# Designing a nanobody against a Rhodobacterales DUF3775 domain-containing protein

Target sequence: MLAISSDKIAEVIILARELDRAENELDGFVNQLTGEEQIALVAVFWIGRGSFDASELAEAQQTAAREATTPTASYLKGSPHLADHLESGMEALGLNPTDAEEDLL

Starting nanobody (both chains numbered sequentially): EVQLQESGGGLVQAGGSLRLSCAASGSIFSGNAVGWYRQAPGKQREVVAVISSGGSTKYVDSVKGRFTISRDNAKNTVYLQMNSLKPEDTAVYYCNVRYLSFDQPDEWGKGTLVTVSS

This is the structural model for those sequences.
């Protein structure tokens, strides 16, 4: 079960694509997330880059909780292709950031 | 210190096969994702294949059905079986370990040259 909403992952994607001008906004947004949300965000990133399969989401989250030795915002900002990997991870998990109409159901 | 060493490259005619190996000096493949990348002269390094920590595989479209990545954790070795080789597969092939640690950078091998002649 994923603790972070698709809307919040999408916000990180948007900020990451504008990192040259939105670094402080990305830091602030990620730092406001709960610990469980930050763990979930890293797990989505890892799934998107191929480190875990989508069926291994629970294992990815457990690993992220153990390995969180630096701030999550700092880790993600230093990670290549962050936005693309978050999108791929969302798709692998069956999430769709453009499905605003699902909120009406 | 852990080092990655690729082997198995060489000159092969189009349509031929090669098997690349990536051997580690330590036990680093269990629990980590491993990828094969390639870099042709004048081009950016590109991903070829990835095997996840759980064993799932992904390939770039241009090699699907021709290349197979596999891992033998007991031997600390990852393989890339390359079949039906084409001249456009000519490149230096690198293996890469993607650590899950927030503060440890990925490990790269030194590369092995694959040349596919027409």
């Amino acid at each position: 079960m994923l603790a972070i909403s698709s809307d919040k992952i999408a916000e990180v994607i948007i900020l990451a694509r504008e990192l040259d001008r939105a670094e402080n906004e990305l830091d602030g947004f990620v730092n406001q997330l709960t610990g469980e949300e930050q763990i979930a965000l890293v797990a989505v990133f890892w799934i998107g880059r191929g480190s875990f399969d989508a069926s291994e989401l629970a294992e990815a989250q457990q690993t992220a909780a153990r390995e969180a030795t630096t701030p999550t915002a700092s880790y993600l900002k230093g990670s290549p292709h962050l936005a693309d990997h978050l999108e791929s991870g969302m798709e692998a998990l069956g999430l769709n950031p453009t499905d605003a109409e699902e909120d009406l159901l | 210190e852990v080092q990655l060493q690729e082997s198995g490259g060489g000159l092969v005619q189009a349509g031929g096969s090669l098997r690349l190996s990536c051997a580690a000096s330590g036990s680093i493949f269990s629990g980590n994702a491993v990828g094969w990348y390639r870099q042709a002269p004048g081009k950016q390094r590109e991903v070829v294949a990835v095997i996840s920590s759980g064993g799932s595989t992904k390939y770039v479209d241009s090699v699907k059905g021709r290349f197979t990545i596999s891992r033998d954790n007991a031997k600390n070795t990852v393989y890339l079986q390359m079949n039906s080789l084409k001249p456009e597969d000519t490149a230096v092939y690198y293996c890469n370990v993607r650590y899950l640690s927030f503060d440890q950078p990925d490990e790269w091998g030194k590369g092995t040259l694959v040349t596919v002649s027409s």

All structures and outcomes here are computed predictions, not measurements.

## Variant 1

Problem: In the binder's CDR3 loop, the Tyr99 backbone hydrogen-bonds to target Arg49, while Phe102 nestles among target Val42, Trp46, Glu67, Ala68 and Tyr75. How do p.Tyr99Trp and p.Phe102Tyr fare?

Solution: The variant is inferior by the score, so the starting design remains the parent sequence, the best so far. No reliable binding arrangement emerges. Added bulk may be responsible, but neither replacement is isolated.

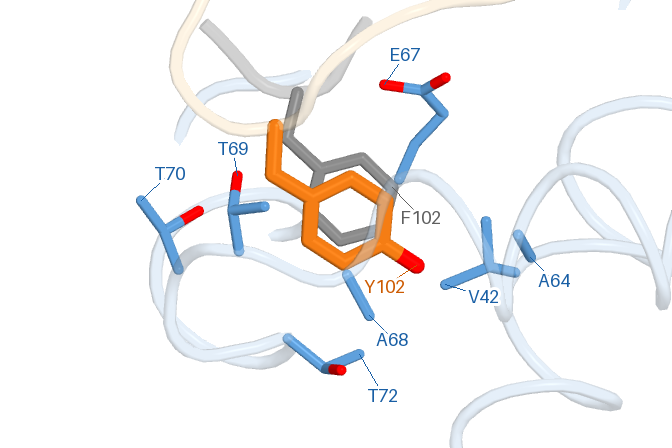
Replacement p.Phe102Tyr, old side chain gray and new orange, with target residues including Val42, Glu67 and Ala68 in blue. Here and below, any dashes link polar atoms that lie close in one sampled model; the description keeps to bonds found in a majority of the models.

## Variant 2

Problem: Binder Ser53, in CDR2, hydrogen-bonds to the backbone of target Ser51, and binder Tyr99 bonds to target Arg49. What follows from p.Ser53Leu and p.Tyr99Arg?

Solution: The score is about level, and the parent sequence stays. Leu53 trades a side-chain hydrogen bond for contact with target Phe52, and binder Lys58 gains a bond to target Ile47. Both replaced positions keep their backbone bonds, which may explain the tolerance.

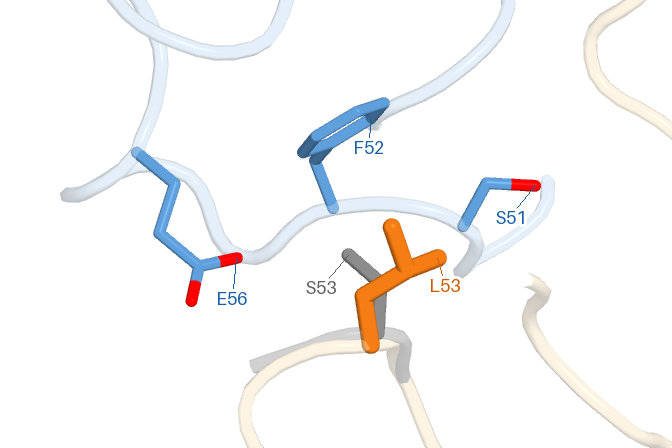
Replacement p.Ser53Leu beside target Ser51, Phe52 and Glu56.

## Variant 3

Problem: Binder Gly54, in CDR2, grazes target Glu56, while the binder's Tyr99 backbone holds target Arg49. How does p.Gly54Lys with p.Tyr99Pro compare?

Solution: Superior by the score, it becomes the parent sequence. Lys54 forms salt bridges with target Glu56 and Glu59, and Pro99 keeps the backbone bond. Binder Lys58 gains a bond to target Ile47, while binder Ser53 loses its backbone bond to target Ser51. Charge pairing may help, though proline could also contribute by stiffening CDR3.

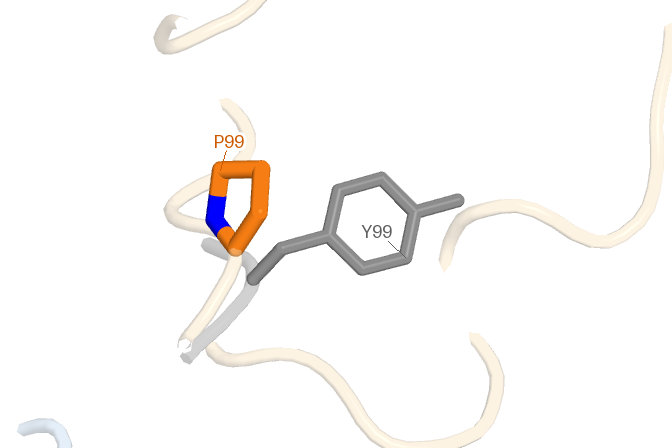
Replacement p.Tyr99Pro, with no target residue near enough to draw.

## Variant 4

Problem: Binder Val50, in CDR2, rests against target Gly50, and binder Phe102 occupies the target's Trp46 patch. What do p.Val50Ile and p.Phe102Tyr do?

Solution: This pair is inferior by the score. Ile50 keeps its contact, but Tyr102 lacks the parent's contact with target Thr70. Binder Lys58 loses its hydrogen bond, while binder Arg98 gains one to target His85. Tyrosine's hydroxyl may suit this largely nonpolar patch poorly.

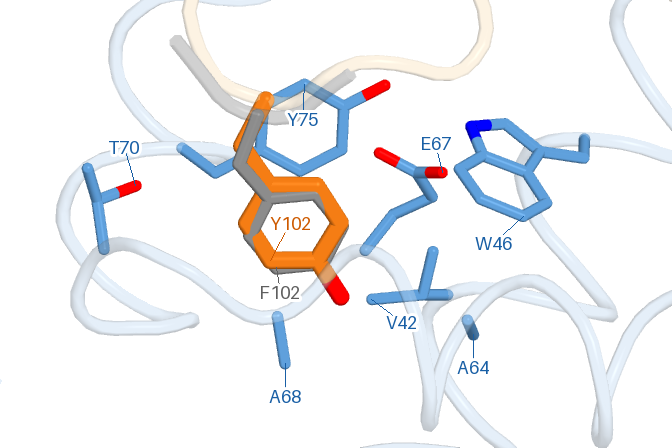
Replacement p.Phe102Tyr among target Val42, Trp46 and Tyr75.

## Variant 5

Problem: Binder Lys58 (CDR2) bonds to the target's Ile47 backbone and contacts its Gly50. Binder Asp103 (CDR3) hydrogen-bonds to target Thr69. What happens with p.Lys58Ile and p.Asp103Ser?

Solution: The score is essentially unchanged, and neither replacement is kept. Ile58 only brushes target Gly48 through Gly50, and Ser103 skims target Thr69 and Thr70. The lost hydrogen bonds therefore seem dispensable.

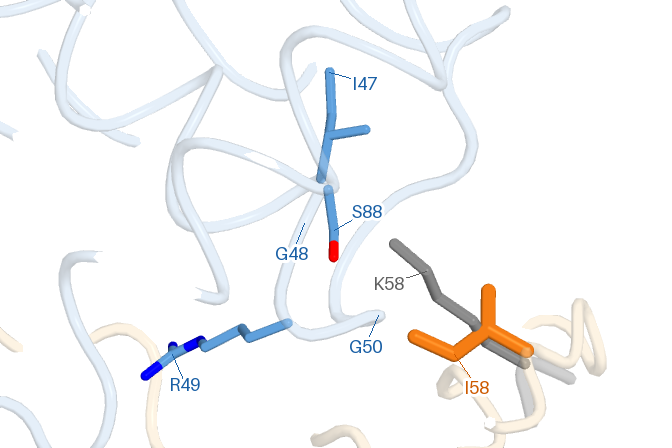
Replacement p.Lys58Ile near target Ile47, Gly48 and Gly50.

## Variant 6

Problem: Binder Lys54 pairs with target Glu56 and Glu59. Binder Lys58 and Arg98 (CDR3) bond to the backbones of target Ile47 and Arg49, respectively. How do p.Lys54Asn, p.Lys58Ser and p.Arg98Gln fare?

Solution: They are inferior by the score, with no dependable complex predicted. Removing so much positive charge may be costly against an acidic target.

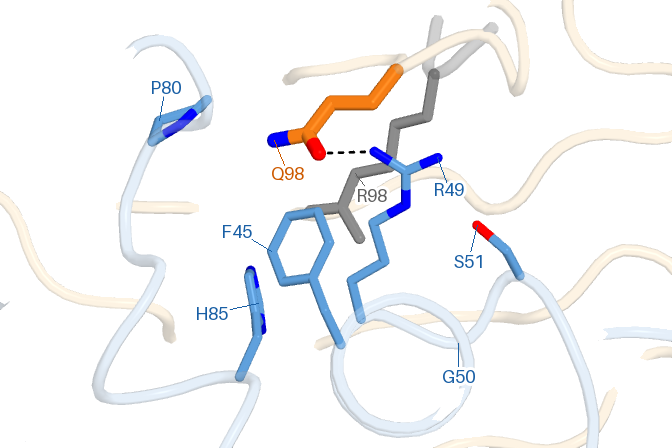
Replacement p.Arg98Gln near target Arg49, Ser51 and His85.

## Variant 7

Problem: Binder Ala33, in CDR1, lies against target Ser51, and binder Lys54 reaches target Glu56 and Glu59. What comes of p.Ala33Ser and p.Lys54Ser?

Solution: By the score, the result is inferior. The binder's placement is uncertain, so contacts cannot tell whether the added hydroxyl at position 33 or the lost charge matters more.

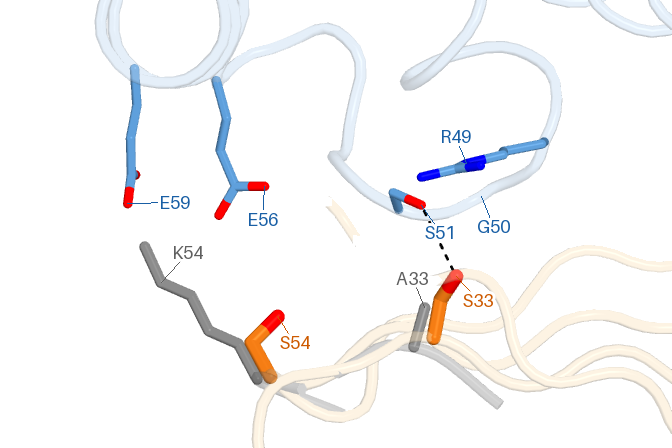
Replacements p.Ala33Ser and p.Lys54Ser with target Ser51, Glu56 and Glu59.

## Variant 8

Problem: In CDR3, binder Arg98 leans on target Arg49 and bonds to its backbone, while binder Ser101 grazes target Glu67 and Tyr75. How does p.Arg98Ile with p.Ser101Asp compare?

Solution: It is far inferior by the score and yields no trustworthy complex. Isoleucine's side chain cannot hydrogen-bond, and Asp101 might repel target Glu67. Either could contribute.

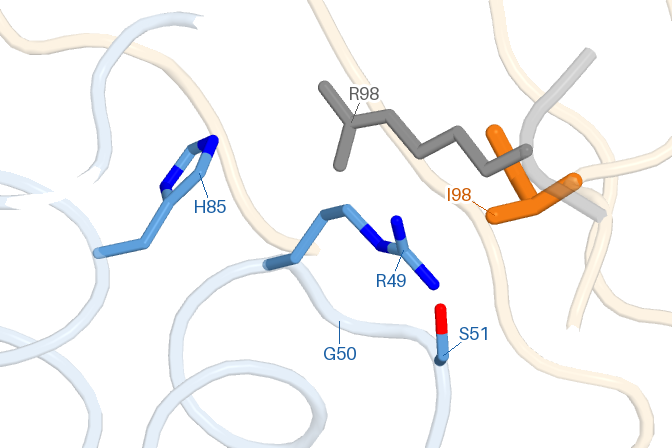
Replacement p.Arg98Ile beside target Arg49, Ser51 and His85.

## Variant 9

Problem: Binder Lys54 pairs with target Glu56 and Glu59, while binder Arg98 and Pro99 bond to target Arg49. What follows from p.Lys54Ser, p.Arg98Lys and p.Pro99Tyr?

Solution: The variant is far superior by the score and becomes the parent sequence. Ser54 gives up the salt bridges, Lys98 contacts target Arg49 without the hydrogen bond, and Tyr99 keeps its backbone bond. In the binder's framework, Tyr37 now meets target His85, and Arg45 touches and hydrogen-bonds to target His81. The broader interface may explain the gain, though no single replacement can be credited.

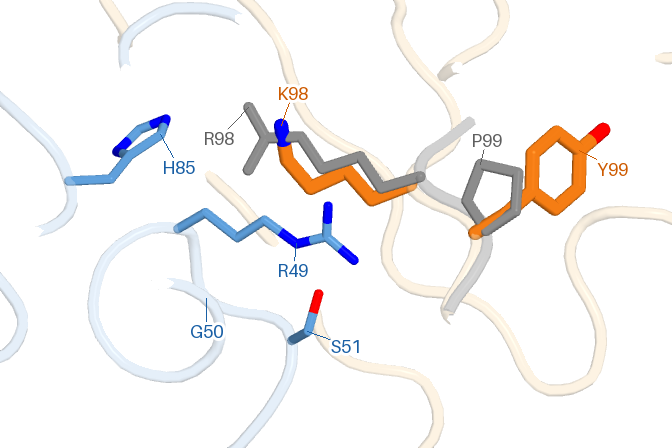
Replacements p.Arg98Lys and p.Pro99Tyr with target Arg49, Ser51 and His85.

## Variant 10

Problem: Binder Lys58 now bonds to the target's Gly48 backbone and touches its Gly50, while binder Lys98 lies along target Arg49. What do p.Lys58Arg and p.Lys98Gln do?

Solution: The pair proves inferior by the score. Arg58 bonds to the backbones of target Ile47 and Gly48, and Gln98 to target Arg49 and Ser51. These added hydrogen bonds leave the decline unexplained.

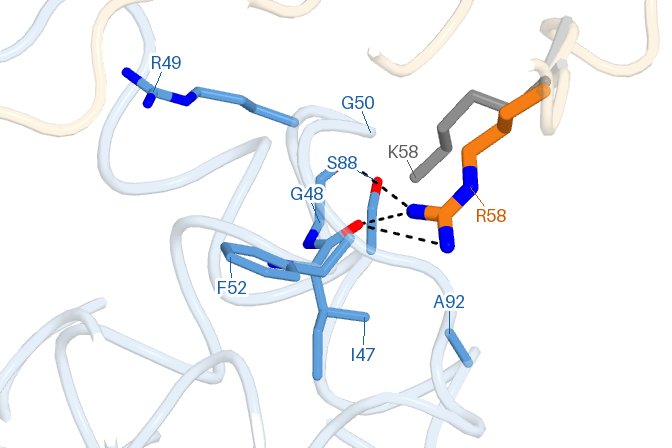
Replacement p.Lys58Arg near target Ile47, Gly48 and Gly50.

## Variant 11

Problem: In CDR2, binder Ser52 lightly touches target Gly50 and Ser51, and binder Lys58 bonds to target Gly48. How do p.Ser52Ile and p.Lys58Asp fare?

Solution: They are far inferior by the score, and the binder finds no convincing position. Isoleucine may crowd the target loop, or aspartate may face its backbone oxygens unfavorably.

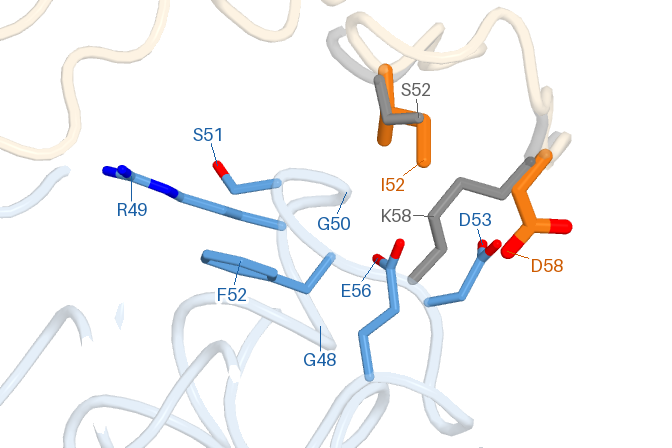
Replacements p.Ser52Ile and p.Lys58Asp with target Gly48, Gly50 and Ser51.

## Variant 12

Problem: Binder Val50 sits against target Arg49 and Gly50, and binder Ser54 skims target Glu56. What happens with p.Val50Glu and p.Ser54Arg?

Solution: The outcome is inferior by the score. Glu50 still touches target Arg49 and bonds to target His85, but leaves target Gly50. Arg54 forms salt bridges with target Glu56 and Glu59. Partly burying a charge at binder position 50 may cost more than these bonds return.

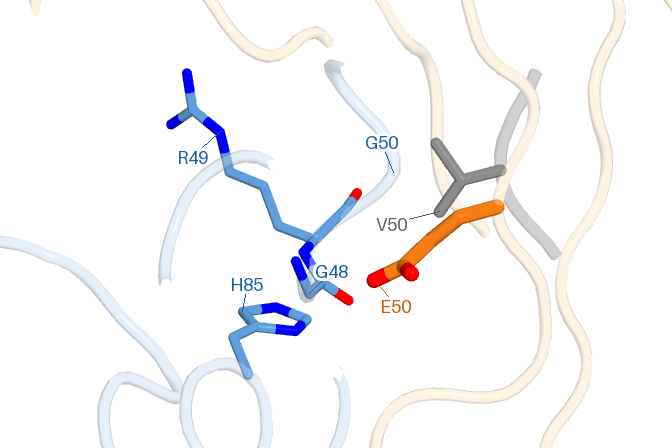
Replacement p.Val50Glu beside target Arg49, Gly50 and His85.

## Variant 13

Problem: Binder Ser52 grazes target Gly50 and Ser51, binder Tyr99 bonds to target Arg49, and binder Phe102 fills the target's Trp46 patch. What comes of p.Ser52Asn, p.Tyr99Trp and p.Phe102Tyr?

Solution: By the score, this variant is far inferior. Trp99 and Tyr102 keep the old contacts, Asn52 meets target Ser51, and binder Ser56 bonds to target Asp53. However, framework contacts with target His81 and His85 are lost, suggesting that the larger side chains shift the binder.

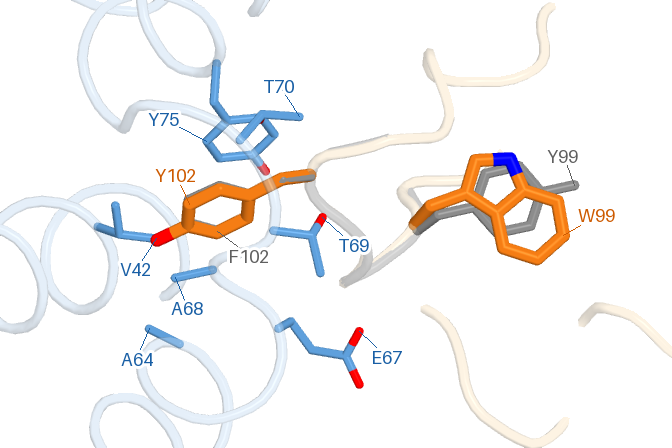
Replacements p.Phe102Tyr and p.Tyr99Trp with target Val42, Glu67 and Tyr75.

## Variant 14

Problem: Binder Ser54 brushes target Glu56, binder Lys98 contacts target Arg49, and binder Phe102 sits in the target's Trp46 patch. How do p.Ser54Met, p.Lys98Leu and p.Phe102Asp compare?

Solution: Together they are far inferior by the score. Met54 has no lasting contact, Leu98 stays against target Arg49, and Asp102 touches only target Thr70. Binder Tyr99 gains a backbone bond to target Tyr75, but binder Tyr37 loses target His81 and His85. A short, charged side chain probably cannot stand in for the phenyl ring.

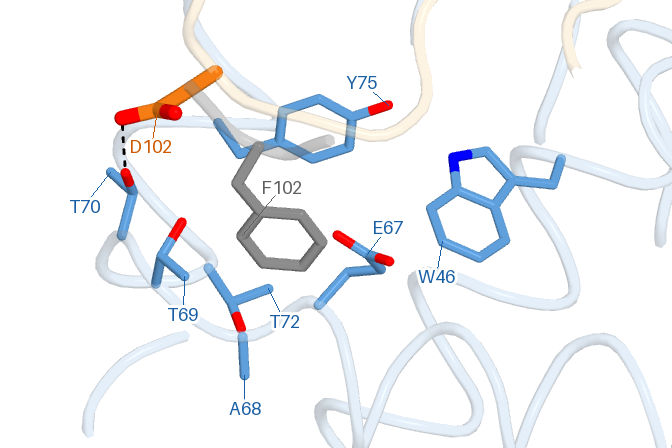
Replacement p.Phe102Asp with target Trp46, Thr70 and Tyr75.

## Variant 15

Problem: Binder Tyr99 bonds to target Arg49, and binder Phe102 has target Trp46 and Ala68 among its neighbors. What follows from p.Tyr99Pro and p.Phe102Leu?

Solution: The variant ranks as far inferior by the score. Pro99 keeps the backbone bond, but Leu102 misses target Ala68, and contacts with target Thr69, His81 and His85 are lost elsewhere. Since variant 3 accommodated proline, the smaller leucine is the likelier cause, although the parent sequence differs.

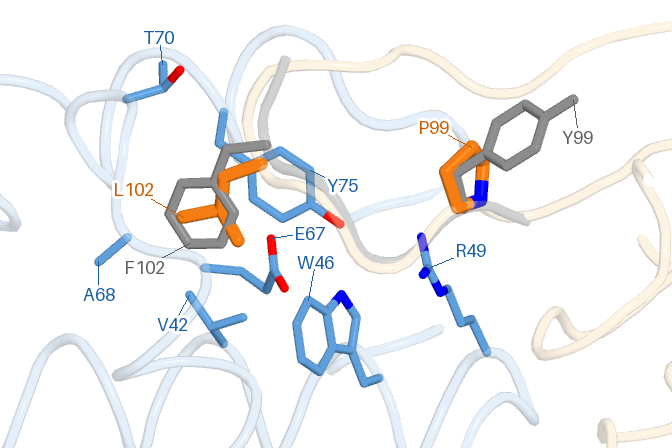
Replacements p.Phe102Leu and p.Tyr99Pro with target Trp46, Arg49 and Ala68.

## Variant 16

Problem: In CDR3, binder Asp106 forms a salt bridge with target Arg49 and touches target Pro80, while binder Phe102 covers the target's Trp46 patch. What do p.Phe102Glu and p.Asp106Ser do?

Solution: Far inferior by the score, the variant has no reliable predicted placement. Putting charge into a nonpolar patch and removing a salt bridge are both plausible causes.

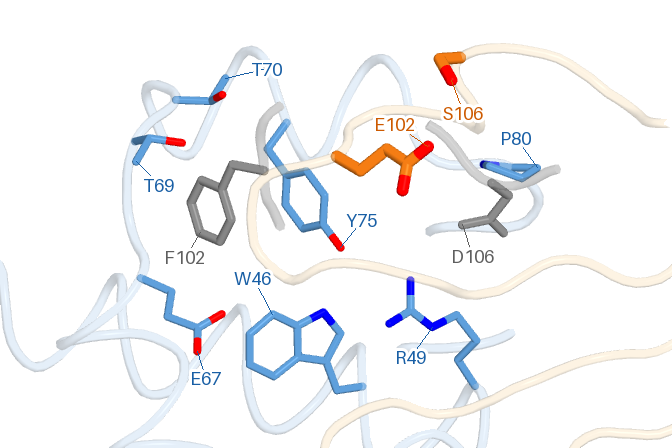
Replacements p.Phe102Glu and p.Asp106Ser with target Trp46, Arg49 and Pro80.

## Variant 17

Problem: Binder Ser54 grazes target Glu56, binder Lys98 meets target Arg49, and binder Gln104 (CDR3) has no consistent partner. How do p.Ser54Arg, p.Lys98Tyr and p.Gln104Leu fare?

Solution: The combination is far inferior by the score. Arg54 pairs with target Glu56 and Glu59, Tyr98 contacts target Arg49, and Leu104 remains unengaged. The framework loses hydrogen bonds to target His81 and His85, perhaps because the bulky Tyr98 holds it away.

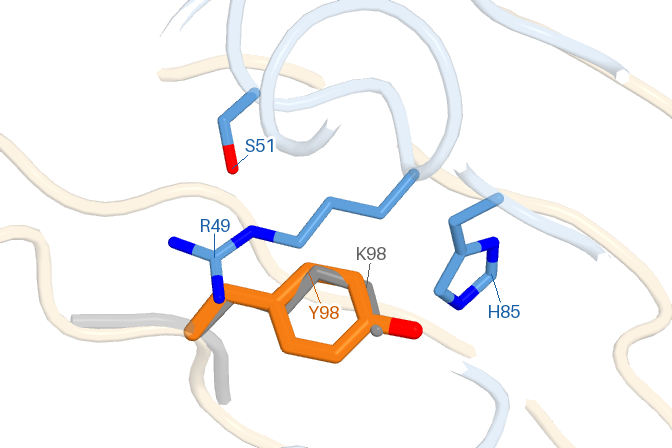
Replacement p.Lys98Tyr beside target Arg49, Ser51 and His85.

## Variant 18

Problem: Binder Lys58 bonds to target Gly48 and touches target Gly50, while binder Ser101 skims target Glu67 and Tyr75. What happens with p.Lys58Ile and p.Ser101Gly?

Solution: This variant is superior by the score, and both replacements are kept. Ile58 rests on target Gly50 without the hydrogen bond, Gly101 retains the light contacts, and binder Asp103 loses its bond to target Thr69. The contacts do not explain the gain. Glycine may ease the CDR3 turn, but its effect is not isolated.

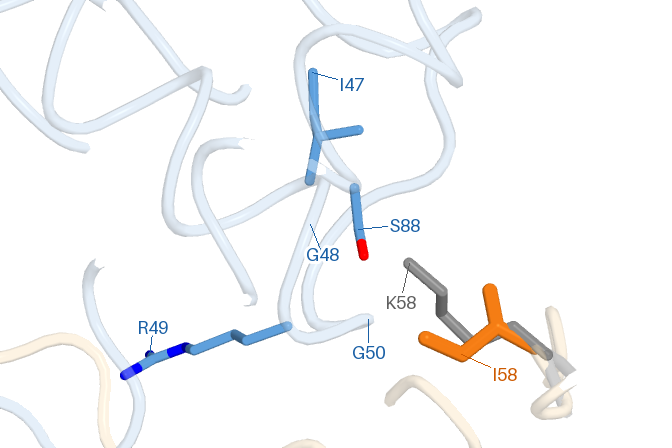
Replacement p.Lys58Ile near target Ile47, Gly48 and Gly50.

## What this target wants from a binder

The best design overall is variant 18: EVQLQESGGGLVQAGGSLRLSCAASGSIFSGNAVGWYRQAPGKQREVVAVISSSGSTIYVDSVKGRFTISRDNAKNTVYLQMNSLKPEDTAVYYCNVKYLGFDQPDEWGKGTLVTVSS

It carries p.Gly54Ser, p.Lys58Ile, p.Arg98Lys and p.Ser101Gly, is far superior to the start by the score, and has a confidently predicted interface.

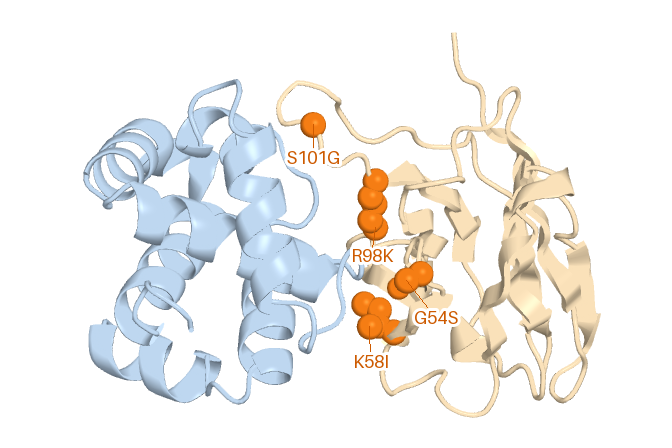
The final complex, target pale blue and binder pale orange, with side chains that differ from the start as orange spheres.

The predictions favor a hydrophobic CDR3 anchor: binder Leu100 against target Trp46, Phe52 and Thr63, and binder Phe102 among target Val42, Trp46, Glu67, Ala68 and Tyr75. Every variant replacing Phe102 was inferior, although each also carried other replacements.

Around target Arg49, they favor the binder's small nonpolar Val50, slender Lys98, acidic Asp106 and a backbone bond from position 99. The binder's framework extends the interface, with Tyr37, Arg45 and Val47 covering target His81 and His85, and Trp108 meeting target Pro80. Binder positions 54 and 58 need no charge, as serine and isoleucine serve there.

The predictions disfavor combinations that put acids at binder positions 50, 58, 101 or 102, enlarge binder Ser52, or sacrifice framework contacts, even when new hydrogen bonds or salt bridges appear elsewhere.